The target is a bacterial GIY-YIG domain-containing protein.

Target sequence: MKSFYAYIMASKRNGTLYVGSTSDLIKRVWEHKNKVIPGFSARYNVHILVYYEVHETYIEAARREKRFKNWCRQWKLNLIEELNPEWRDLYEEICS

Starting nanobody, numbered sequentially along the chain: QVQLQESGGGLVQPGGSLRLSCAASGRTDDTRIIGWFRQAPGKGREFVASILGRSGTKDYTDSVKGRFTISRDNAKNTMYLQMNNLKPEDTATYYCARPKPNYYSLFSREGAHWGQGTQVTVSS

Modelled complex:
Amino acid sequence: MKSFYAYIMASKRNGTLYVGSTSDLIKRVWEHKNKVIPGFSARYNVHILVYYEVHETYIEAARREKRFKNWCRQWKLNLIEELNPEWRDLYEEICS
Amino acid sequence: QVQLQESGGGLVQPGGSLRLSCAASGRTDDTRIIGWFRQAPGKGREFVASILGRSGTKDYTDSVKGRFTISRDNAKNTMYLQMNNLKPEDTATYYCARPKPNYYSLFSREGAHWGQGTQVTVSS
């Protein structure tokens, strides 16, 4: 069964946030970390995976991405602080 | 270990209202996100609403926005879903969920605790 992801990347604790969705979270986060995705995330060094969601369909992941992009910054911070208060980089955990 | 028990489902006419409850039992030091999902026959589980424990930030799927209200009572360790102006398409089994320890989302079937579900039927 294929999984789809909505996720939030950060530059540091309480730093710049980036929202995206993908069918391959490990590859996409690697791309962010290696700045192969041009634009905002490369310019602001957005390299820490601080939150992600697993969805069964592309449409659900894309809907969540769109909702996160419409959230104000404080709502995204509230979510991160609730579920990942140490702002751990979750990349190592998804790669194991 | 956490156990979740949904209640408050039933049969209701279109336009009617129901209030679902989700009681958590067991030792919980975790006030993190809690949410509602629903599953109609032949479909996958879909997100309905969630509420963050610390901030109280609420989120809803578009089809229920303005009609459903999620809330929580920390003293009773209980979450509620007030469902107003119910429609036939809201017919489903409703589940409450919270993340398991060391998981960072409600949206992983393996990473969340689920209740047994409560049936909501909006009559024809």

Every structure and binding outcome described here was computed, and none was measured.

Round 1 tested I33L/D59N/Y104F/F107L: a worse binder, by prediction. In the starting nanobody, Ile33 rested against target Leu83, Asp59 formed salt bridges with target Arg64 and Arg67, Tyr104 hydrogen-bonded to target Arg88, and Phe107 lay against target Glu53, His55 and Arg64. The variant could not be placed reliably on the target, and no single substitution could be blamed.

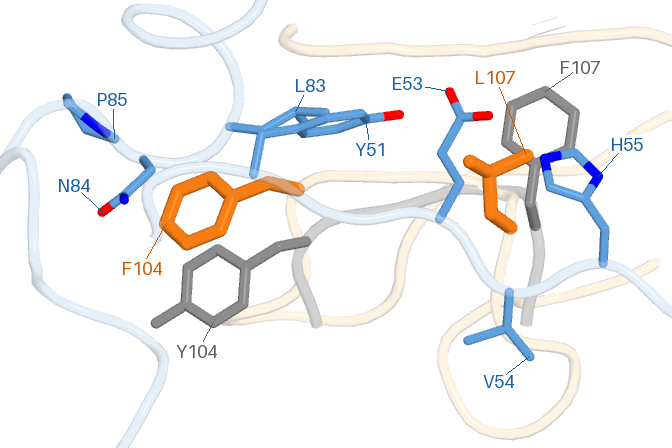
Y104F/F107L superimposed on the parent's pose near target Glu53, His55 and Leu83, with old side chains gray, new ones orange and target residues blue. Here and below, any dashes link polar atoms that lie close in one sampled model; the discussion ignores those that don't recur across predictions.

In round 2, F107Y likely left complex formation unaffected. The CDR3 ring kept its neighbors and added a hydrogen bond to target Arg64, but the backbone hydrogen bond to target Val54 disappeared. Binder Arg32 and Ile33 also gained hydrogen bonds to target Glu82. Gains and losses may have canceled, and the parent sequence was kept.

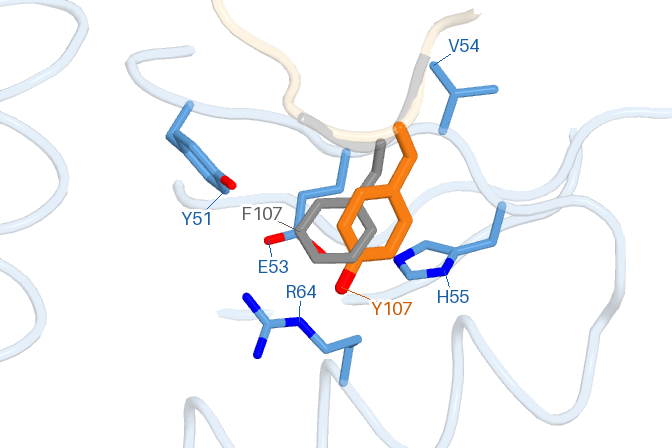
F107Y beside target Glu53, Val54, His55 and Arg64.

Swapped into the parent sequence in round 3, D59V/Y104H/F107N/S108Y was predicted to impair binding. It removed the charge at binder position 59, replaced the large rings at 104 and 107 with smaller polar groups, and added bulk where Ser108 had only grazed target Val54. No dependable complex emerged to separate these effects.

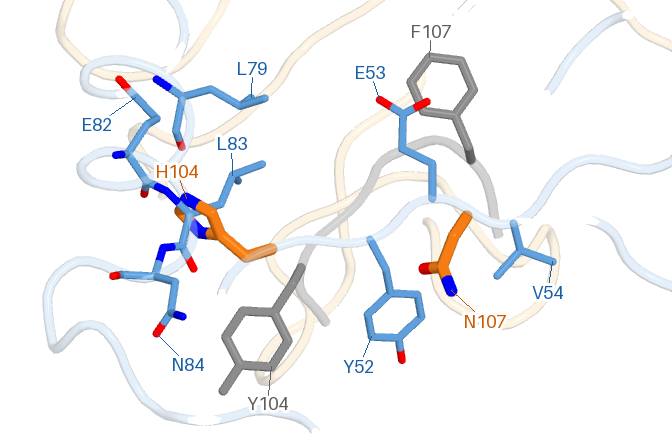
Y104H/F107N superimposed on the parent's pose near target Glu53, Val54 and Leu83.

With D59Q in place in round 4, the modelled binder appeared to underperform the parent sequence. Asp59, in CDR2, had sat against target Trp71 while pairing with target Arg64 and Arg67. Glutamine is longer and neutral, and this substitution alone left the binding mode uncertain, suggesting that the salt bridges anchored the complex.

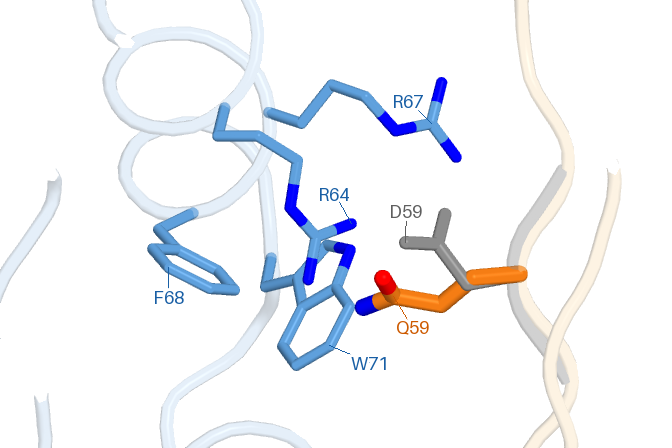
D59Q superimposed on the parent's pose near target Arg64, Arg67 and Trp71.

Relative to the parent sequence, S55R in round 5 weakened the predicted association. The small CDR2 serine had nestled against target Asn78, whereas the arginine variant had no convincing placement. The site may have had little tolerance for a large side chain.

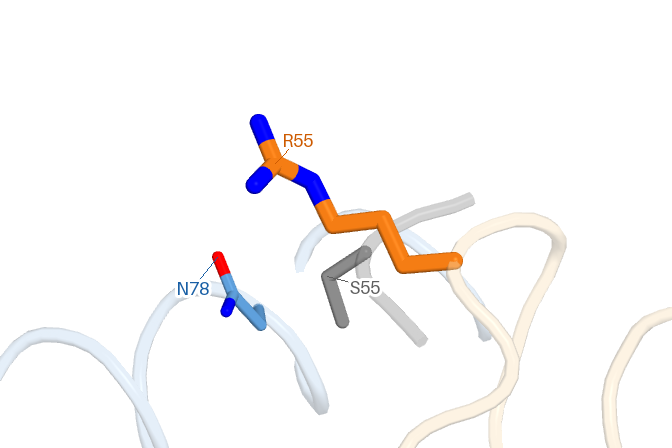
S55R beside target Asn78.

Round 6 brought G53V/Y104R: a better binder, by prediction. Binder Val53 kept the backbone hydrogen bond that glycine had made to target Glu82. In CDR3, Arg104 gave up the tyrosine's hydrogen bond to target Arg88 but still lay along target Leu83 and Leu90. It also hydrogen-bonded to the Leu83 backbone and formed a salt bridge with target Glu93. Arginine's long aliphatic stem and charged tip plausibly suited this mixed surface, despite the like charge of Arg88 nearby. Neither substitution was tested alone, and both entered the parent sequence.

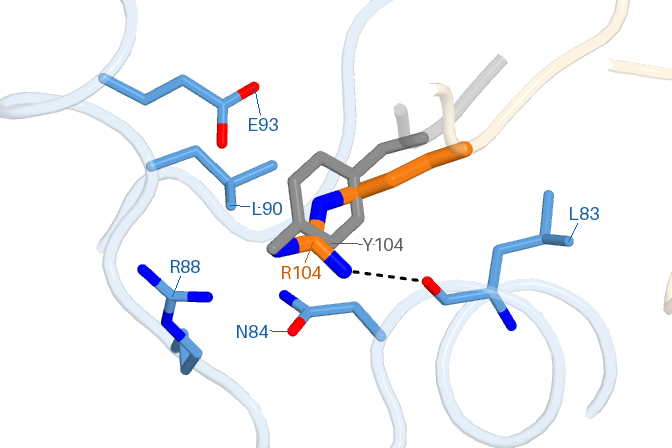
Y104R among target Leu83, Arg88, Leu90 and Glu93.

Round 7 returned to F107Y, which in this background likely favored complex formation. Tyrosine again preserved the ring's packing and hydrogen-bonded to target Arg64 at the cost of the backbone bond to target Val54. This time binder Ser108 settled against Val54, and binder Arg109 gained a backbone hydrogen bond to target Glu56 while losing its bond to target Ser3. Binder Ile33 left target Leu83. The contrast with round 2 suggested that the hydroxyl's value depended on how the surrounding loop sat. Tyr107 was carried forward.

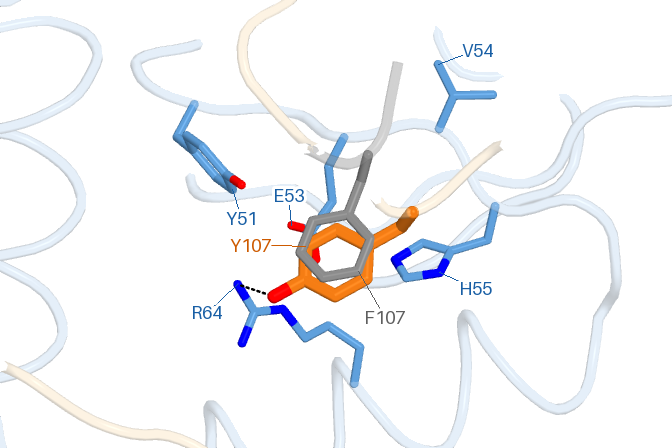
F107Y beside target Glu53, Val54, His55 and Arg64.

Introduced in round 8, R32K/R54K did not alter predicted binding. Both positions stayed positively charged near target Glu82. In CDR1, Lys32 still touched target Leu83 but no longer Glu82, while in CDR2, Lys54 reproduced the arginine's contacts with Glu82. Binder Ser55 gained a hydrogen bond to that glutamate as binder Val53 lost one. The trade looked even, and the pair was not adopted.

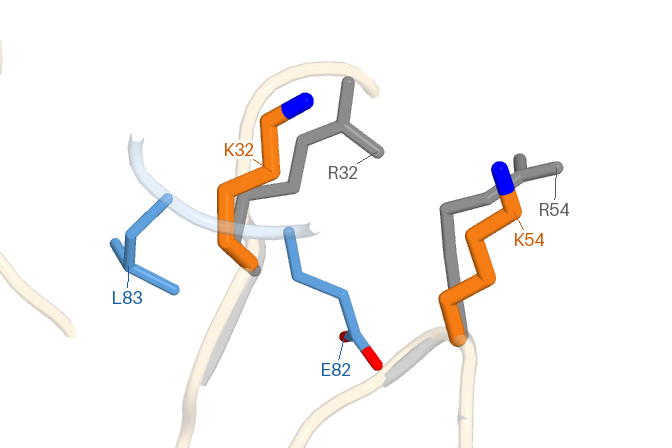
R32K/R54K beside target Glu82 and Leu83.

With R32K/R54K/G111S in place in round 9, the modelled binder appeared to outbind the parent sequence. The lysines behaved as in round 8, which pointed to G111S as the difference, yet neither glycine nor serine at this CDR3 position made lasting contact with the target. Serine may have restrained the loop, but the contacts did not explain the gain. All three substitutions joined the parent sequence.

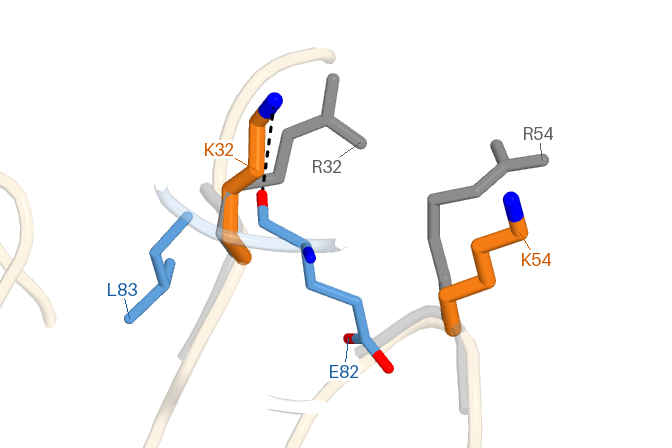
R32K/R54K beside target Glu82 and Leu83.

In round 10, S105T/Y107D greatly weakened the predicted association relative to the parent sequence. Binder position 105 shifted from target Glu53 to Tyr51. Asp107 touched only target Val54, abandoning the tyrosine's packing and its hydrogen bond to target Arg64, and binder Arg109 lost its backbone bond to target Glu56. Replacing a broad ring with a short acid near target Glu53 was a plausible cause, although the threonine may have contributed.

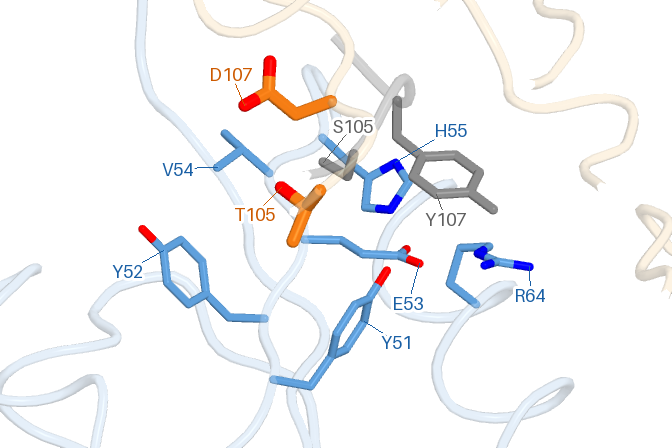
S105T/Y107D near target Tyr51, Glu53, Val54 and Arg64.

Round 11 tried D29S: no change in predicted binding. Neither residue at this CDR1 position engaged the target consistently, so the lost charge apparently mattered little. The parent sequence stayed as it was.

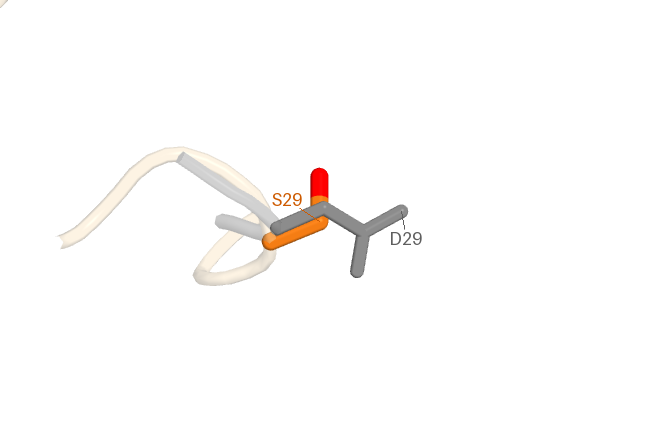
D29S, with no target residue close enough to be drawn.

In round 12, S55F/R104Y likely disfavored complex formation, and by a wide margin. Binder Phe55 spread across target Asn78, Glu81 and Glu82 but lacked serine's side-chain hydrogen bond to Glu82. Binder Tyr104 recovered the hydrogen bond to target Arg88 while surrendering the Glu93 salt bridge and the hold on Leu83. New contacts elsewhere evidently did not compensate. Either substitution could have been costly, consistent with rounds 5 and 6.

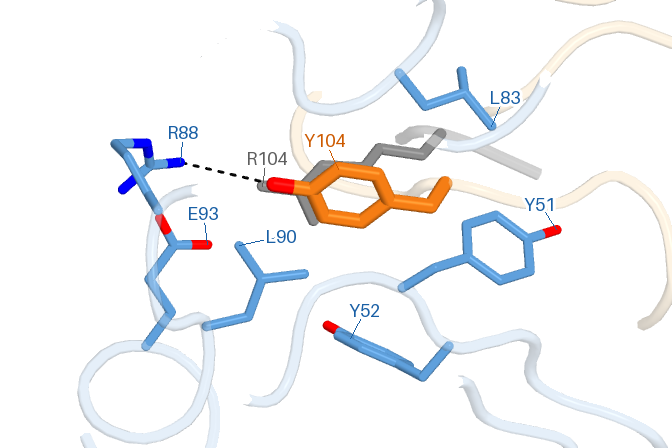
R104Y among target Leu83, Arg88, Leu90 and Glu93.

Swapped into the parent sequence in round 13, L52F/D59S/E110S was predicted to impair binding severely, and yielded no trustworthy complex. Binder Leu52 had fitted against target Asn78, Leu79 and Glu82, where phenylalanine might have been too bulky, while binder Glu110 had no regular partner. Losing the Asp59 salt bridges was a likely contributor, given round 4.

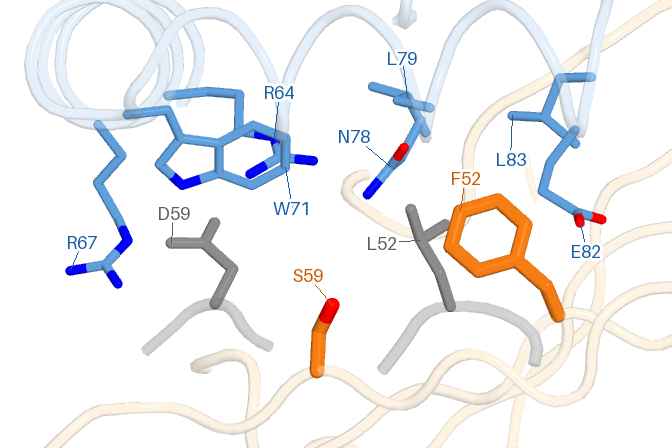
L52F/D59S near target Arg64, Arg67, Asn78, Leu79 and Glu82.

With D59L/Y107L/R109S in place in round 14, the modelled binder appeared to fall far short of the parent sequence. Leucines at binder positions 59 and 107 could supply neither the salt bridge nor the hydrogen bond to target Arg64, and the arginine that had lain against target Glu56 was gone. The variant's position on the target was unresolved, leaving each substitution's share unknown.

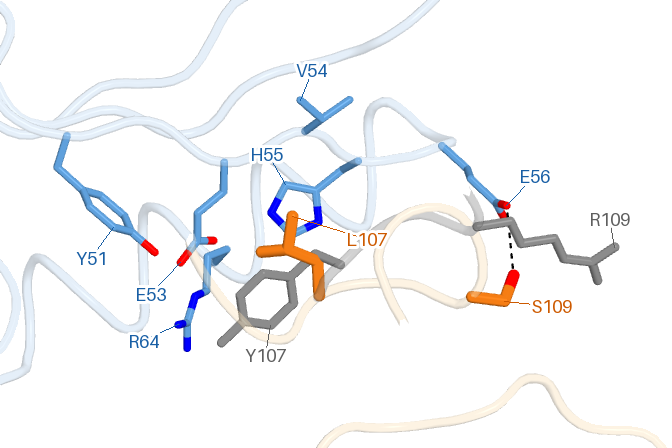
Y107L/R109S near target Glu53, His55, Glu56 and Arg64.

Relative to the parent sequence, S55Q/T57S/Y107D in round 15 sharply weakened the predicted association, with no reliable binding mode. Binder Thr57 had touched target Trp75 and hydrogen-bonded to target Asn78, and serine kept its hydroxyl but lacked its methyl group. Enlarging Ser55 and removing the ring at 107 both echoed earlier losses, so T57S could not be judged separately.

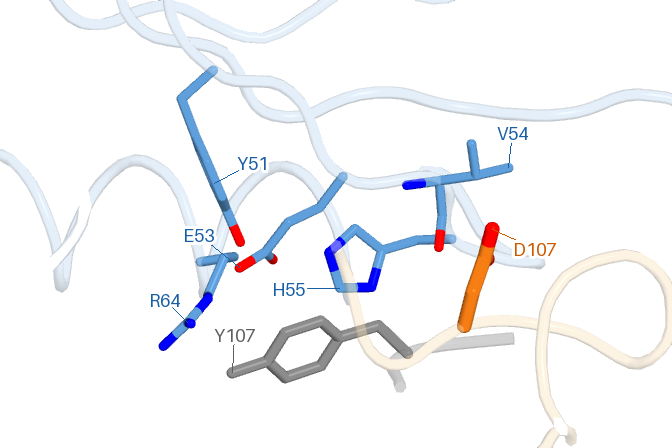
Y107D near target Glu53, His55 and Arg64.

Round 16 combined D29S/I34V/N102G/S105Y: a better binder, by prediction. Binder positions 29, 34 and 102 had no persistent target contacts before or after. Ser105 had touched only target Glu53, whereas Tyr105 extended along the target strand from Tyr52 to Val54. Binder Leu52 also reached target Leu83, though binder Arg109 packed less against target Glu56. The ring's broader coverage offered the most direct explanation, but it was not tested alone. All four substitutions were kept.

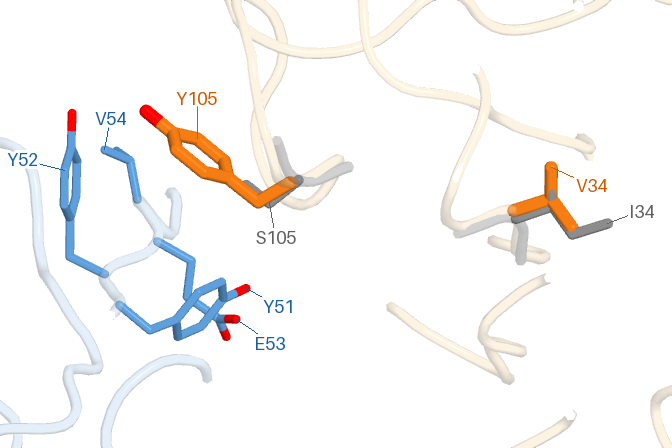
S105Y/I34V with target Tyr51, Tyr52, Glu53 and Val54.

That variant was the best overall, with a confidently modelled interface and far better predicted binding than the start. It carried D29S/R32K/I34V/G53V/R54K/N102G/Y104R/S105Y/F107Y/G111S.

Final sequence: QVQLQESGGGLVQPGGSLRLSCAASGRTSDTKIVGWFRQAPGKGREFVASILVKSGTKDYTDSVKGRFTISRDNAKNTMYLQMNNLKPEDTATYYCARPKPGYRYLYSRESAHWGQGTQVTVSS

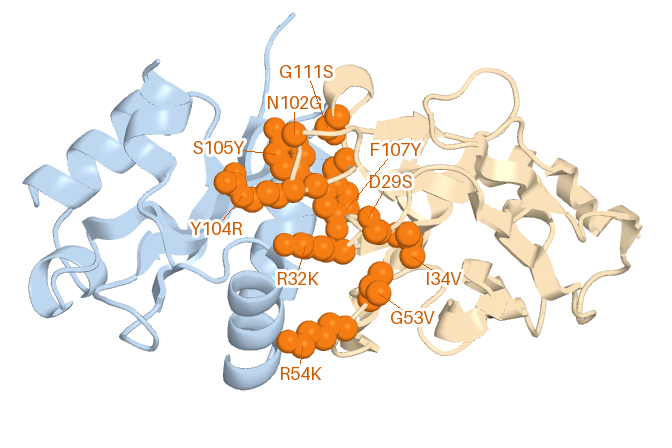
The final complex, with the target pale blue, the binder pale orange and side chains that differ from the start as orange spheres.

For this target, the predictions favored a binder that gripped the helices with CDR2 and covered the Tyr52 to His55 strand with CDR3. In CDR2, that meant aspartate at 59 facing target Arg64 and Arg67, small hydroxyl-bearing residues at 55 and 57 beside target Asn78, and leucine at 52 against target Leu79 and Leu83. In CDR3, the favored designs had arginine at 104 reaching target Glu93, tyrosines at 105 and 107 on the strand, and Arg109 paired with target Glu56. Serine at 111 seemed to help indirectly. The changes to avoid were neutralizing Asp59, enlarging Ser55 and removing the aromatic ring at 107, although the last was only ever tested alongside other substitutions.